The target is the protein component of bacterial ribonuclease P.

Target sequence: MSPAAGKPPVPGSRHTLPKSERIRRRSEFSALFESGRRIHTGSLTVILGRNPSGTRRLGLVVGRRVAKTAVRRNRMKRLLREFFRLNKHRLPASQDILIVARKDFSSMKCQDLCGELEKALAGRMKA

Starting binder: QSPDYKIMIIDFMGEEFVAVINKNDEVVRVTLLSTGKPVDPIMRKIMENIVKILLEAEKEKAQQQ

Computed backbone of the complex, before any changes:
Amino acid sequence: MSPAAGKPPVPGSRHTLPKSERIRRRSEFSALFESGRRIHTGSLTVILGRNPSGTRRLGLVVGRRVAKTAVRRNRMKRLLREFFRLNKHRLPASQDILIVARKDFSSMKCQDLCGELEKALAGRMKA
Amino acid sequence: QSPDYKIMIIDFMGEEFVAVINKNDEVVRVTLLSTGKPVDPIMRKIMENIVKILLEAEKEKAQQQ
Repeated sequence: MSPAAGKPPVPGSRHTLPKSERIRRRSEFSALFESGRRIHTGSLTVILGRNPSGTRRLGLVVGRRVAKTAVRRNRMKRLLREFFRLNKHRLPASQDILIVARKDFSSMKCQDLCGELEKALAGRMKA
Repeated sequence: QSPDYKIMIIDFMGEEFVAVINKNDEVVRVTLLSTGKPVDPIMRKIMENIVKILLEAEKEKAQQQ
């Protein structure tokens, strides 16, 4: 790592997913909010849509009113990215999944969050 | 800005956005937190959708109490 080489990636951040697995364009987010299928859970709003890319892609939204500290918000994002990384193969190809956090789930066990998401996505994920 | 408004700070796409919301639950201003500058019309619309979701979640919690 030299000063001329630029900034290294930050582990555990939003940047740990490859660009091909992230929803990145404002127009794509706008289309999801406008016409995506919405599923509300106790902890989350999940918004589903199709994309032309042939990949599964993730978008995340967390408000400060939901979780006050950056540590908690980053932990929530990490839990959601981990769910996506481990379960993306179970989603249809070309699936966009946008997740809006509705409450602070930073202290939730990964199994419990995954169960909530699997229940919300019942019939839309392979076993 | 009156005390009847609400502020939401939203973490989205690796940046933080400030939404100012009036007493009728309408978004009246959206700025990028880091610069204080207004966002473009597409981002404004995205933030309006996010605010609506978050306000609905807050109303549900209040009714359960």

All structures and binding effects described here are computed predictions, not measurements.

## Trial 1

What does E56T+E60P do in the binder's helix?

Prediction: Binding is expected to stay about the same, and the starting design remains the incumbent. Position 56 has no steady target contact either way. Proline removes E60's salt bridge to target R102, which seems dispensable.

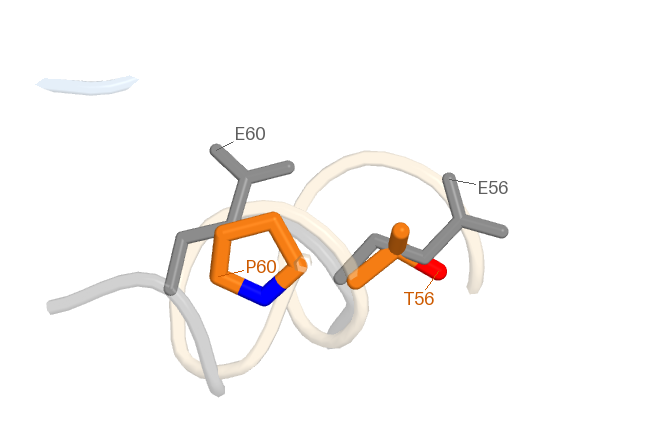
E56T+E60P, with the old binder overlaid on the new pose: old side chains are gray, new ones orange, and target residues, elsewhere blue, are too distant to draw. Dashes in these pictures mark polar contacts in a single prediction; some don't hold up in repeat predictions, and the text doesn't count them.

## Trial 2

How does the helix take the aromatic pair I53F+L54W?

Prediction: Computed binding is much weaker. W54 gains contacts with target V61, V100 and their neighbors, but position 53 loses target F33. The two rings may be too bulky to seat the helix well.

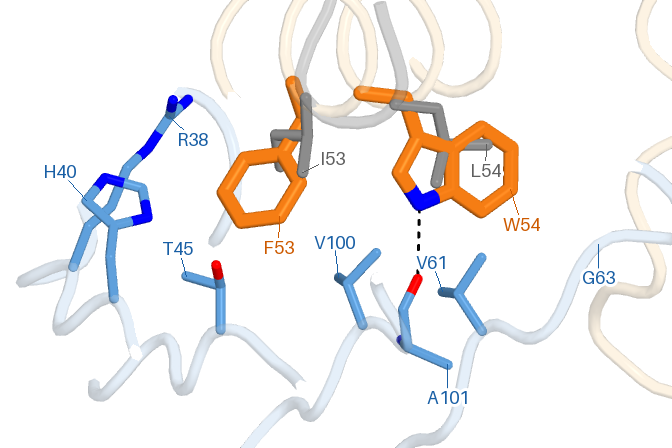
I53F+L54W among target R38, T45, V61, V100 and A101.

## Trial 3

What follows from M8S+I46Y, in the first strand and helix?

Prediction: The pair is predicted to destabilize the complex greatly. Y46 adds hydrogen bonds to target R26 and S30, but S8 only grazes target R65, and binder M43 leaves R26. Lost packing may outweigh the new bonds.

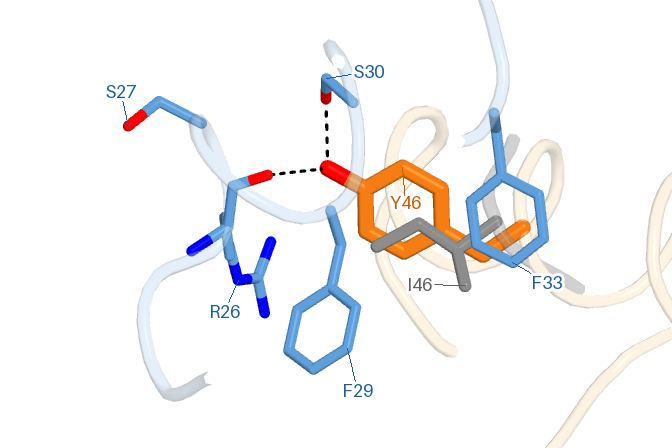
I46Y beside target R26, F29, S30 and F33.

## Trial 4

How does D40H+N49G, in a loop and the helix, fare?

Prediction: This is expected to be a weaker binder. H40 loses the salt bridge to target R26, while G49 gives up a hydrogen bond to target R38 and most contact with target F33. Glycine may also loosen the helix.

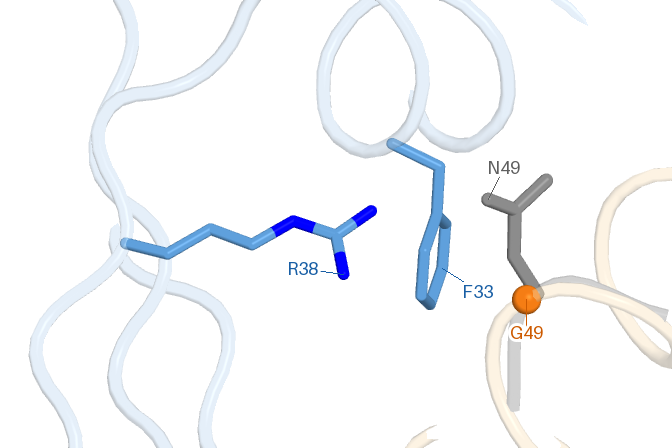
N49G near target F33 and R38.

## Trial 5

What happens with F12Q+I53Y, spanning the first strand and helix?

Prediction: Modelled binding is far weaker. Binder F12 originally rests on target F29 and V61, and binder I53 on a patch including target F33 and V100. The variant cannot be placed reliably, so disrupted hydrophobic packing is only a guess.

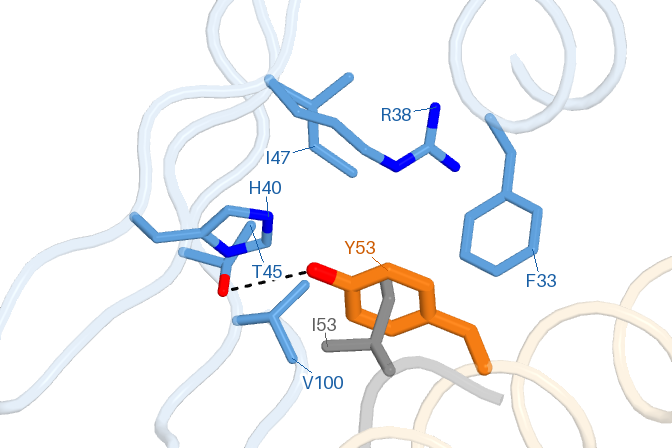
I53Y with target F33, R38, T45 and V100.

## Trial 6

Does D11E+M13A, in the first strand and adjoining loop, alter binding?

Prediction: Little change is expected. Position 11 trades its backbone hydrogen bond with target V62 for an extra salt bridge, to target R73. Alanine loses methionine's contacts with target R24 and F29. Gains and losses may cancel.

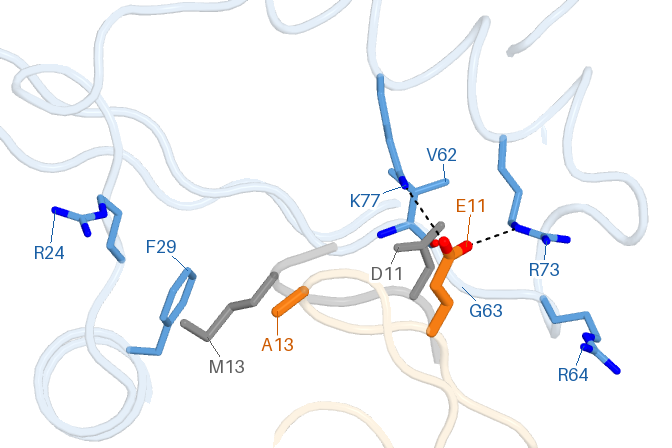
D11E+M13A near target R24, F29, V62, R73 and K77.

## Trial 7

What comes of the hydrophobic exchanges I10L+I53M?

Prediction: The variant is expected to be a much weaker binder. Strand position 10 hardly meets the target either way, and helix residue M53 keeps isoleucine's partners while adding target I47. The contacts do not explain the drop.

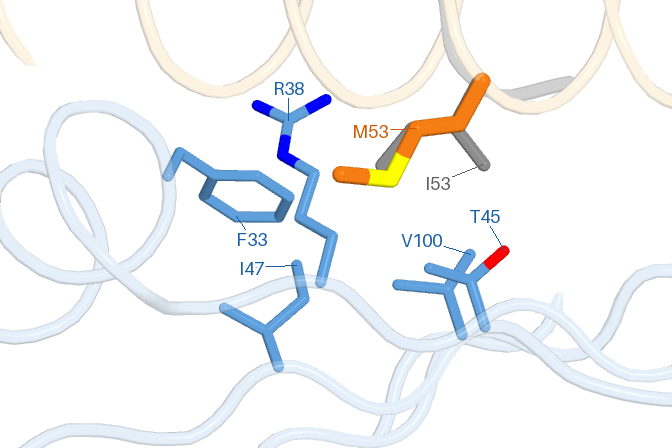
I53M among target F33, R38, T45, I47 and V100.

## Trial 8

How does the helix substitution N49H perform?

Prediction: It is predicted to stabilize the complex and enters the incumbent. Histidine stays against target F33 and hydrogen bonds to target E34 instead of R38. Its ring may suit the neighboring phenylalanine better than an amide does.

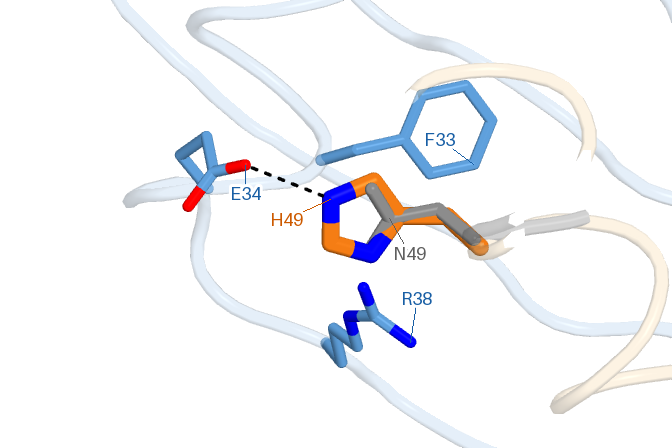
N49H beside target F33, E34 and R38.

## Trial 9

What does D11E do alone?

Prediction: Computed binding is essentially unchanged, so D11 stays. In this incumbent, either acid bonds to the backbone of target V62 and pairs with target R73 and K77, whose flexible side chains probably accommodate both lengths.

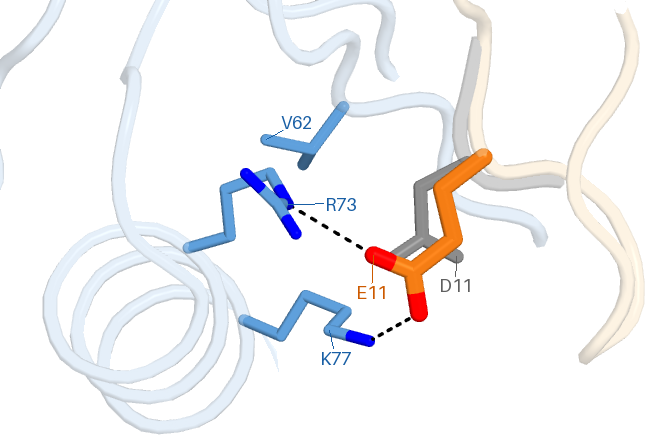
D11E with target V62, R73 and K77.

## Trial 10

Where does I9V+A57Q, in the first strand and helix, lead?

Prediction: Modelled binding is stronger, and both substitutions are kept. V9 preserves the packing and backbone bond with target R64. Q57 adds hydrogen bonds to target T45 and the A101 backbone, a plausible contribution, though neither substitution is tested alone. Binder H49 loses its bond to target E34.

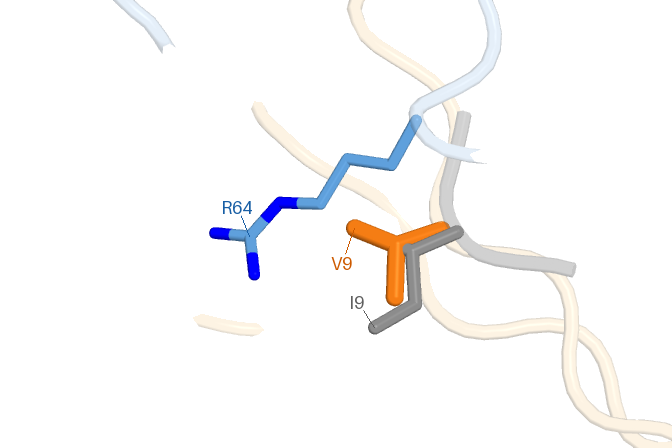
I9V beside target R64.

## Trial 11

What is the effect of E16Y+L54I, in the second strand and helix?

Prediction: The pair is predicted to destabilize the complex. Y16 replaces salt bridges to target R64 and R73 with packing and a hydrogen bond to R73. Position 54 remains peripheral, but binder Q57 loses its bond to target A101. Either loss could matter.

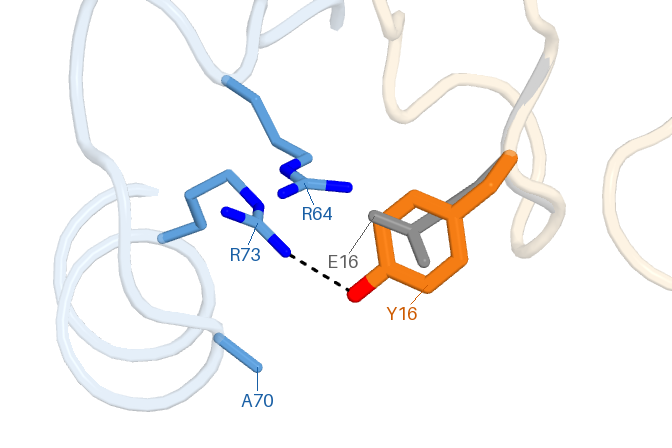
E16Y near target R64, A70 and R73.

## Trial 12

How does F12W+K61S, in the first strand and late helix, compare?

Prediction: Computed binding is much weaker. W12 keeps target F29 but loses V61, while S61 gives up only faint contacts with target R102 and K103. The larger ring may fit poorly.

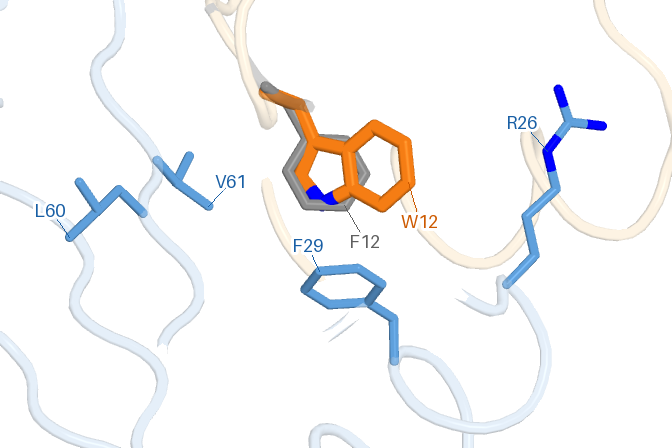
F12W among target R26, F29, L60 and V61.

## Trial 13

What about D40N+I50F, in a loop and the helix?

Prediction: A far weaker binder is expected. Neutral N40 loses the salt bridge to target R26, and binder M43 also leaves that arginine. F50 reaches target F29 and L98 besides F33 and V61, but its bulk may shift the helix.

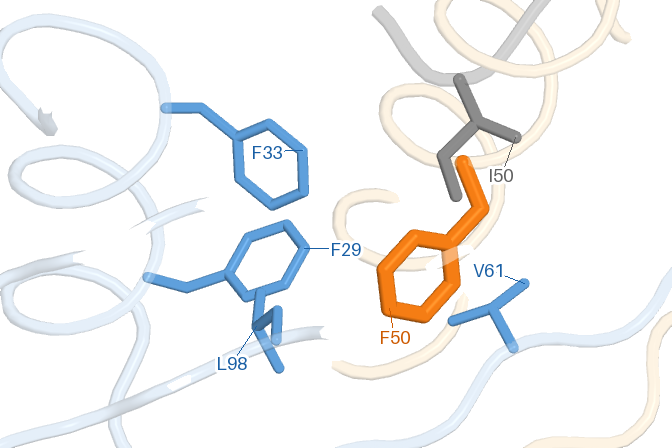
I50F among target F29, F33, V61 and L98.

## Trial 14

How does E16Y behave by itself?

Prediction: Modelled binding holds roughly level, and E16 stays. Tyrosine's packing and hydrogen bond with target R73 apparently offset the lost salt bridges. This implicates L54I, or the combination, in trial 11.

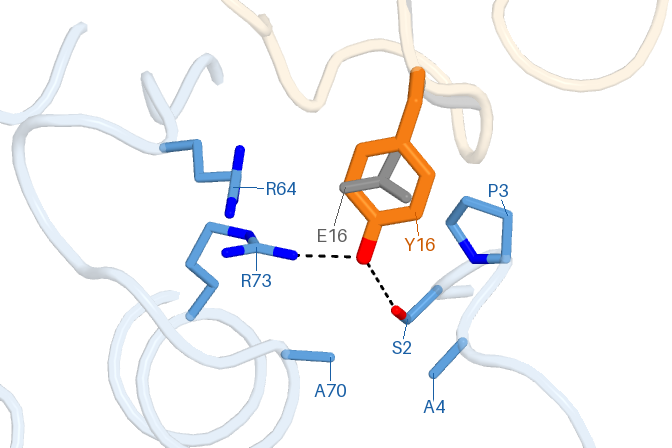
E16Y with target residues including P3, R64, A70 and R73.

## Trial 15

What does D11P+L54R do to the first strand and helix?

Prediction: It is predicted to destabilize the complex severely, and no reliable arrangement emerges. Proline lacks the backbone NH and negative charge that suit D11 to target V62, R73 and K77. Binder R54 adds positive charge near an already basic surface. Either could be responsible.

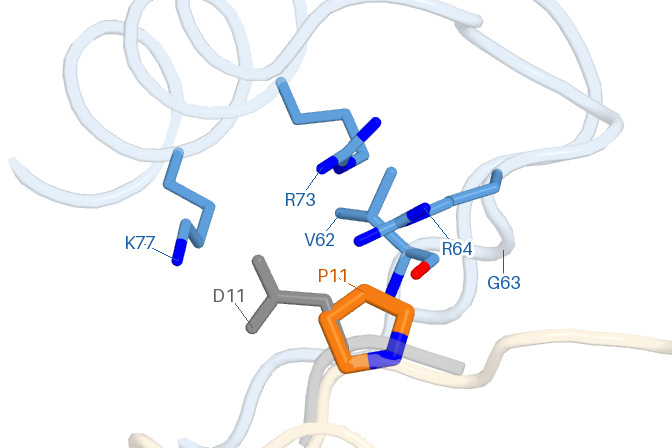
D11P overlaid on the earlier design's pose, near target V62, R73 and K77.

## Trial 16

How does the strand and helix pair I10L+I50S turn out?

Prediction: Computed binding is far weaker. L10 stays at the margin, while S50 scarcely reaches target F33 and V61, which isoleucine covers. Binder Q57 also loses both hydrogen bonds. A small polar residue probably leaves this hydrophobic patch underfilled, though L10 may contribute.

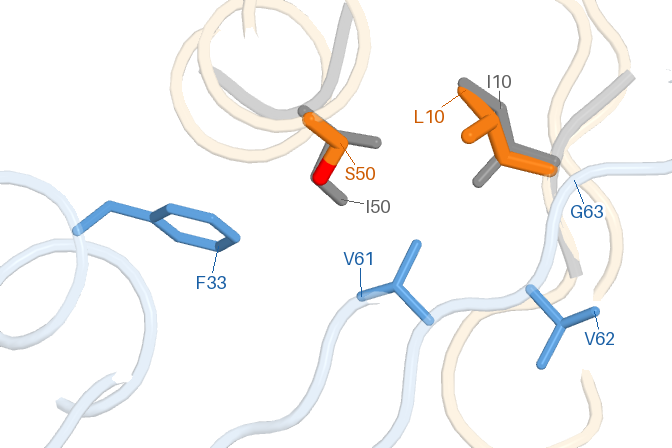
I10L+I50S near target F33, V61, V62 and G63.

## Trial 17

What does adding a hydroxyl through F12Y do?

Prediction: This is expected to be a much weaker binder. Y12 still lies against target F29 and V61, but binder D11 loses target R73 and binder M13 changes partners. The site seems to tolerate little added size or polarity.

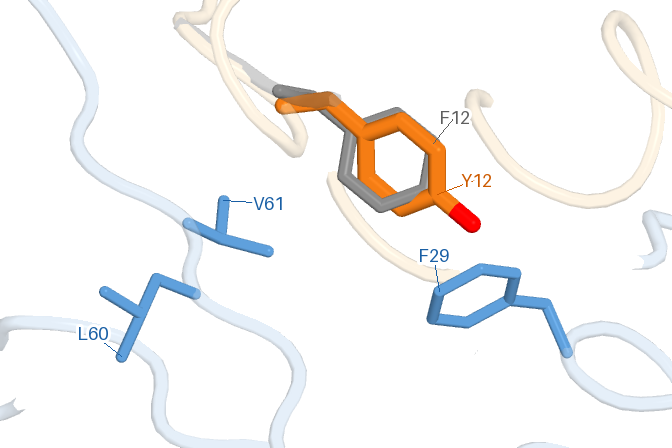
F12Y beside target F29, L60 and V61.

## Trial 18

How does the helix respond to M43E+H49V?

Prediction: Modelled binding is much weaker. E43 loses methionine's contact with target R26 and forms no salt bridge in return. V49 still touches target F33, though valine is generally less suited to helices. Their effects cannot be separated.

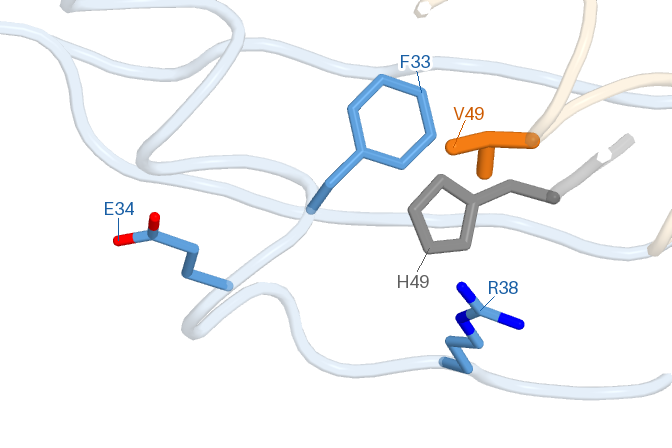
H49V near target F33, E34 and R38.

## Trial 19

What results from F17W+I42E, in the second strand and early helix?

Prediction: The pair is predicted to stabilize the complex and is kept. Position 17 has no steady target contact before or after, and E42 leans on target R26 as isoleucine does. Charge attraction may help, but no new salt bridge appears, so the cause remains open.

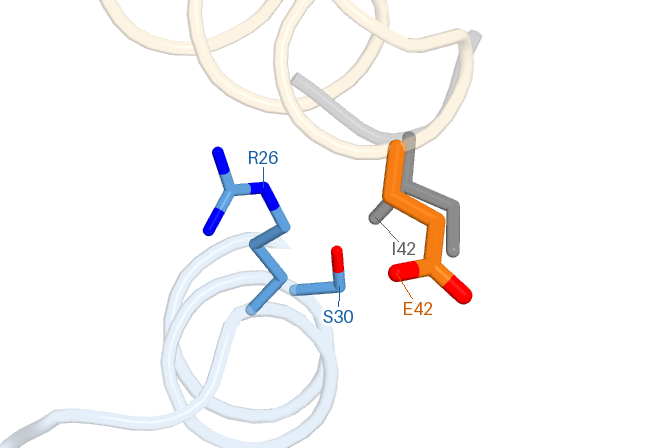
I42E beside target R26 and S30.

## What the target wants

The best design carries I9V+F17W+I42E+N49H+A57Q, and its predicted binding is much stronger than that of the start.

Final sequence: QSPDYKIMVIDFMGEEWVAVINKNDEVVRVTLLSTGKPVDPEMRKIMEHIVKILLEQEKEKAQQQ

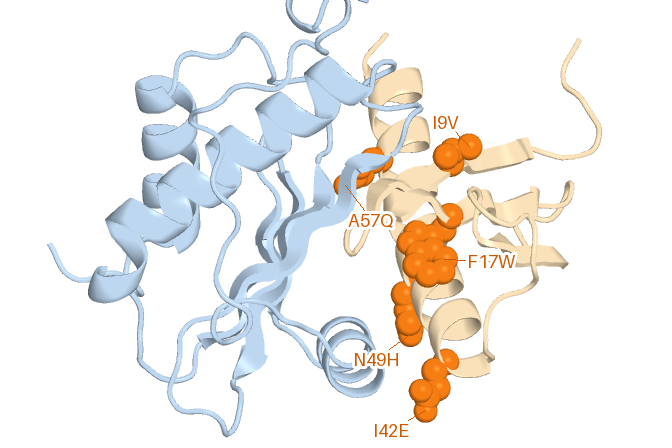
The final complex, with the target pale blue, the binder pale orange and the substituted side chains as orange spheres.

The predictions favor a binder strand whose positions 9 and 11 bond to the backbone of target R64 and V62, with an acid at 11 facing target R73 and K77. They favor phenylalanine at binder position 12 and isoleucines at 46, 50 and 53, covering target F29, F33, V61 and V100. Around this core, the preferred binder sets H49 against target F33, Q57 against target T45 and A101, and D40, E42 and M43 around target R26.

The clearest substitution to avoid is F12Y. Evidence from paired substitutions also argues against other replacements at 12, aromatics at 46, 50, 53 or 54, serine at 50, proline at 11 and removing the acid at 40. Extra contacts alone do not ensure stronger predicted binding.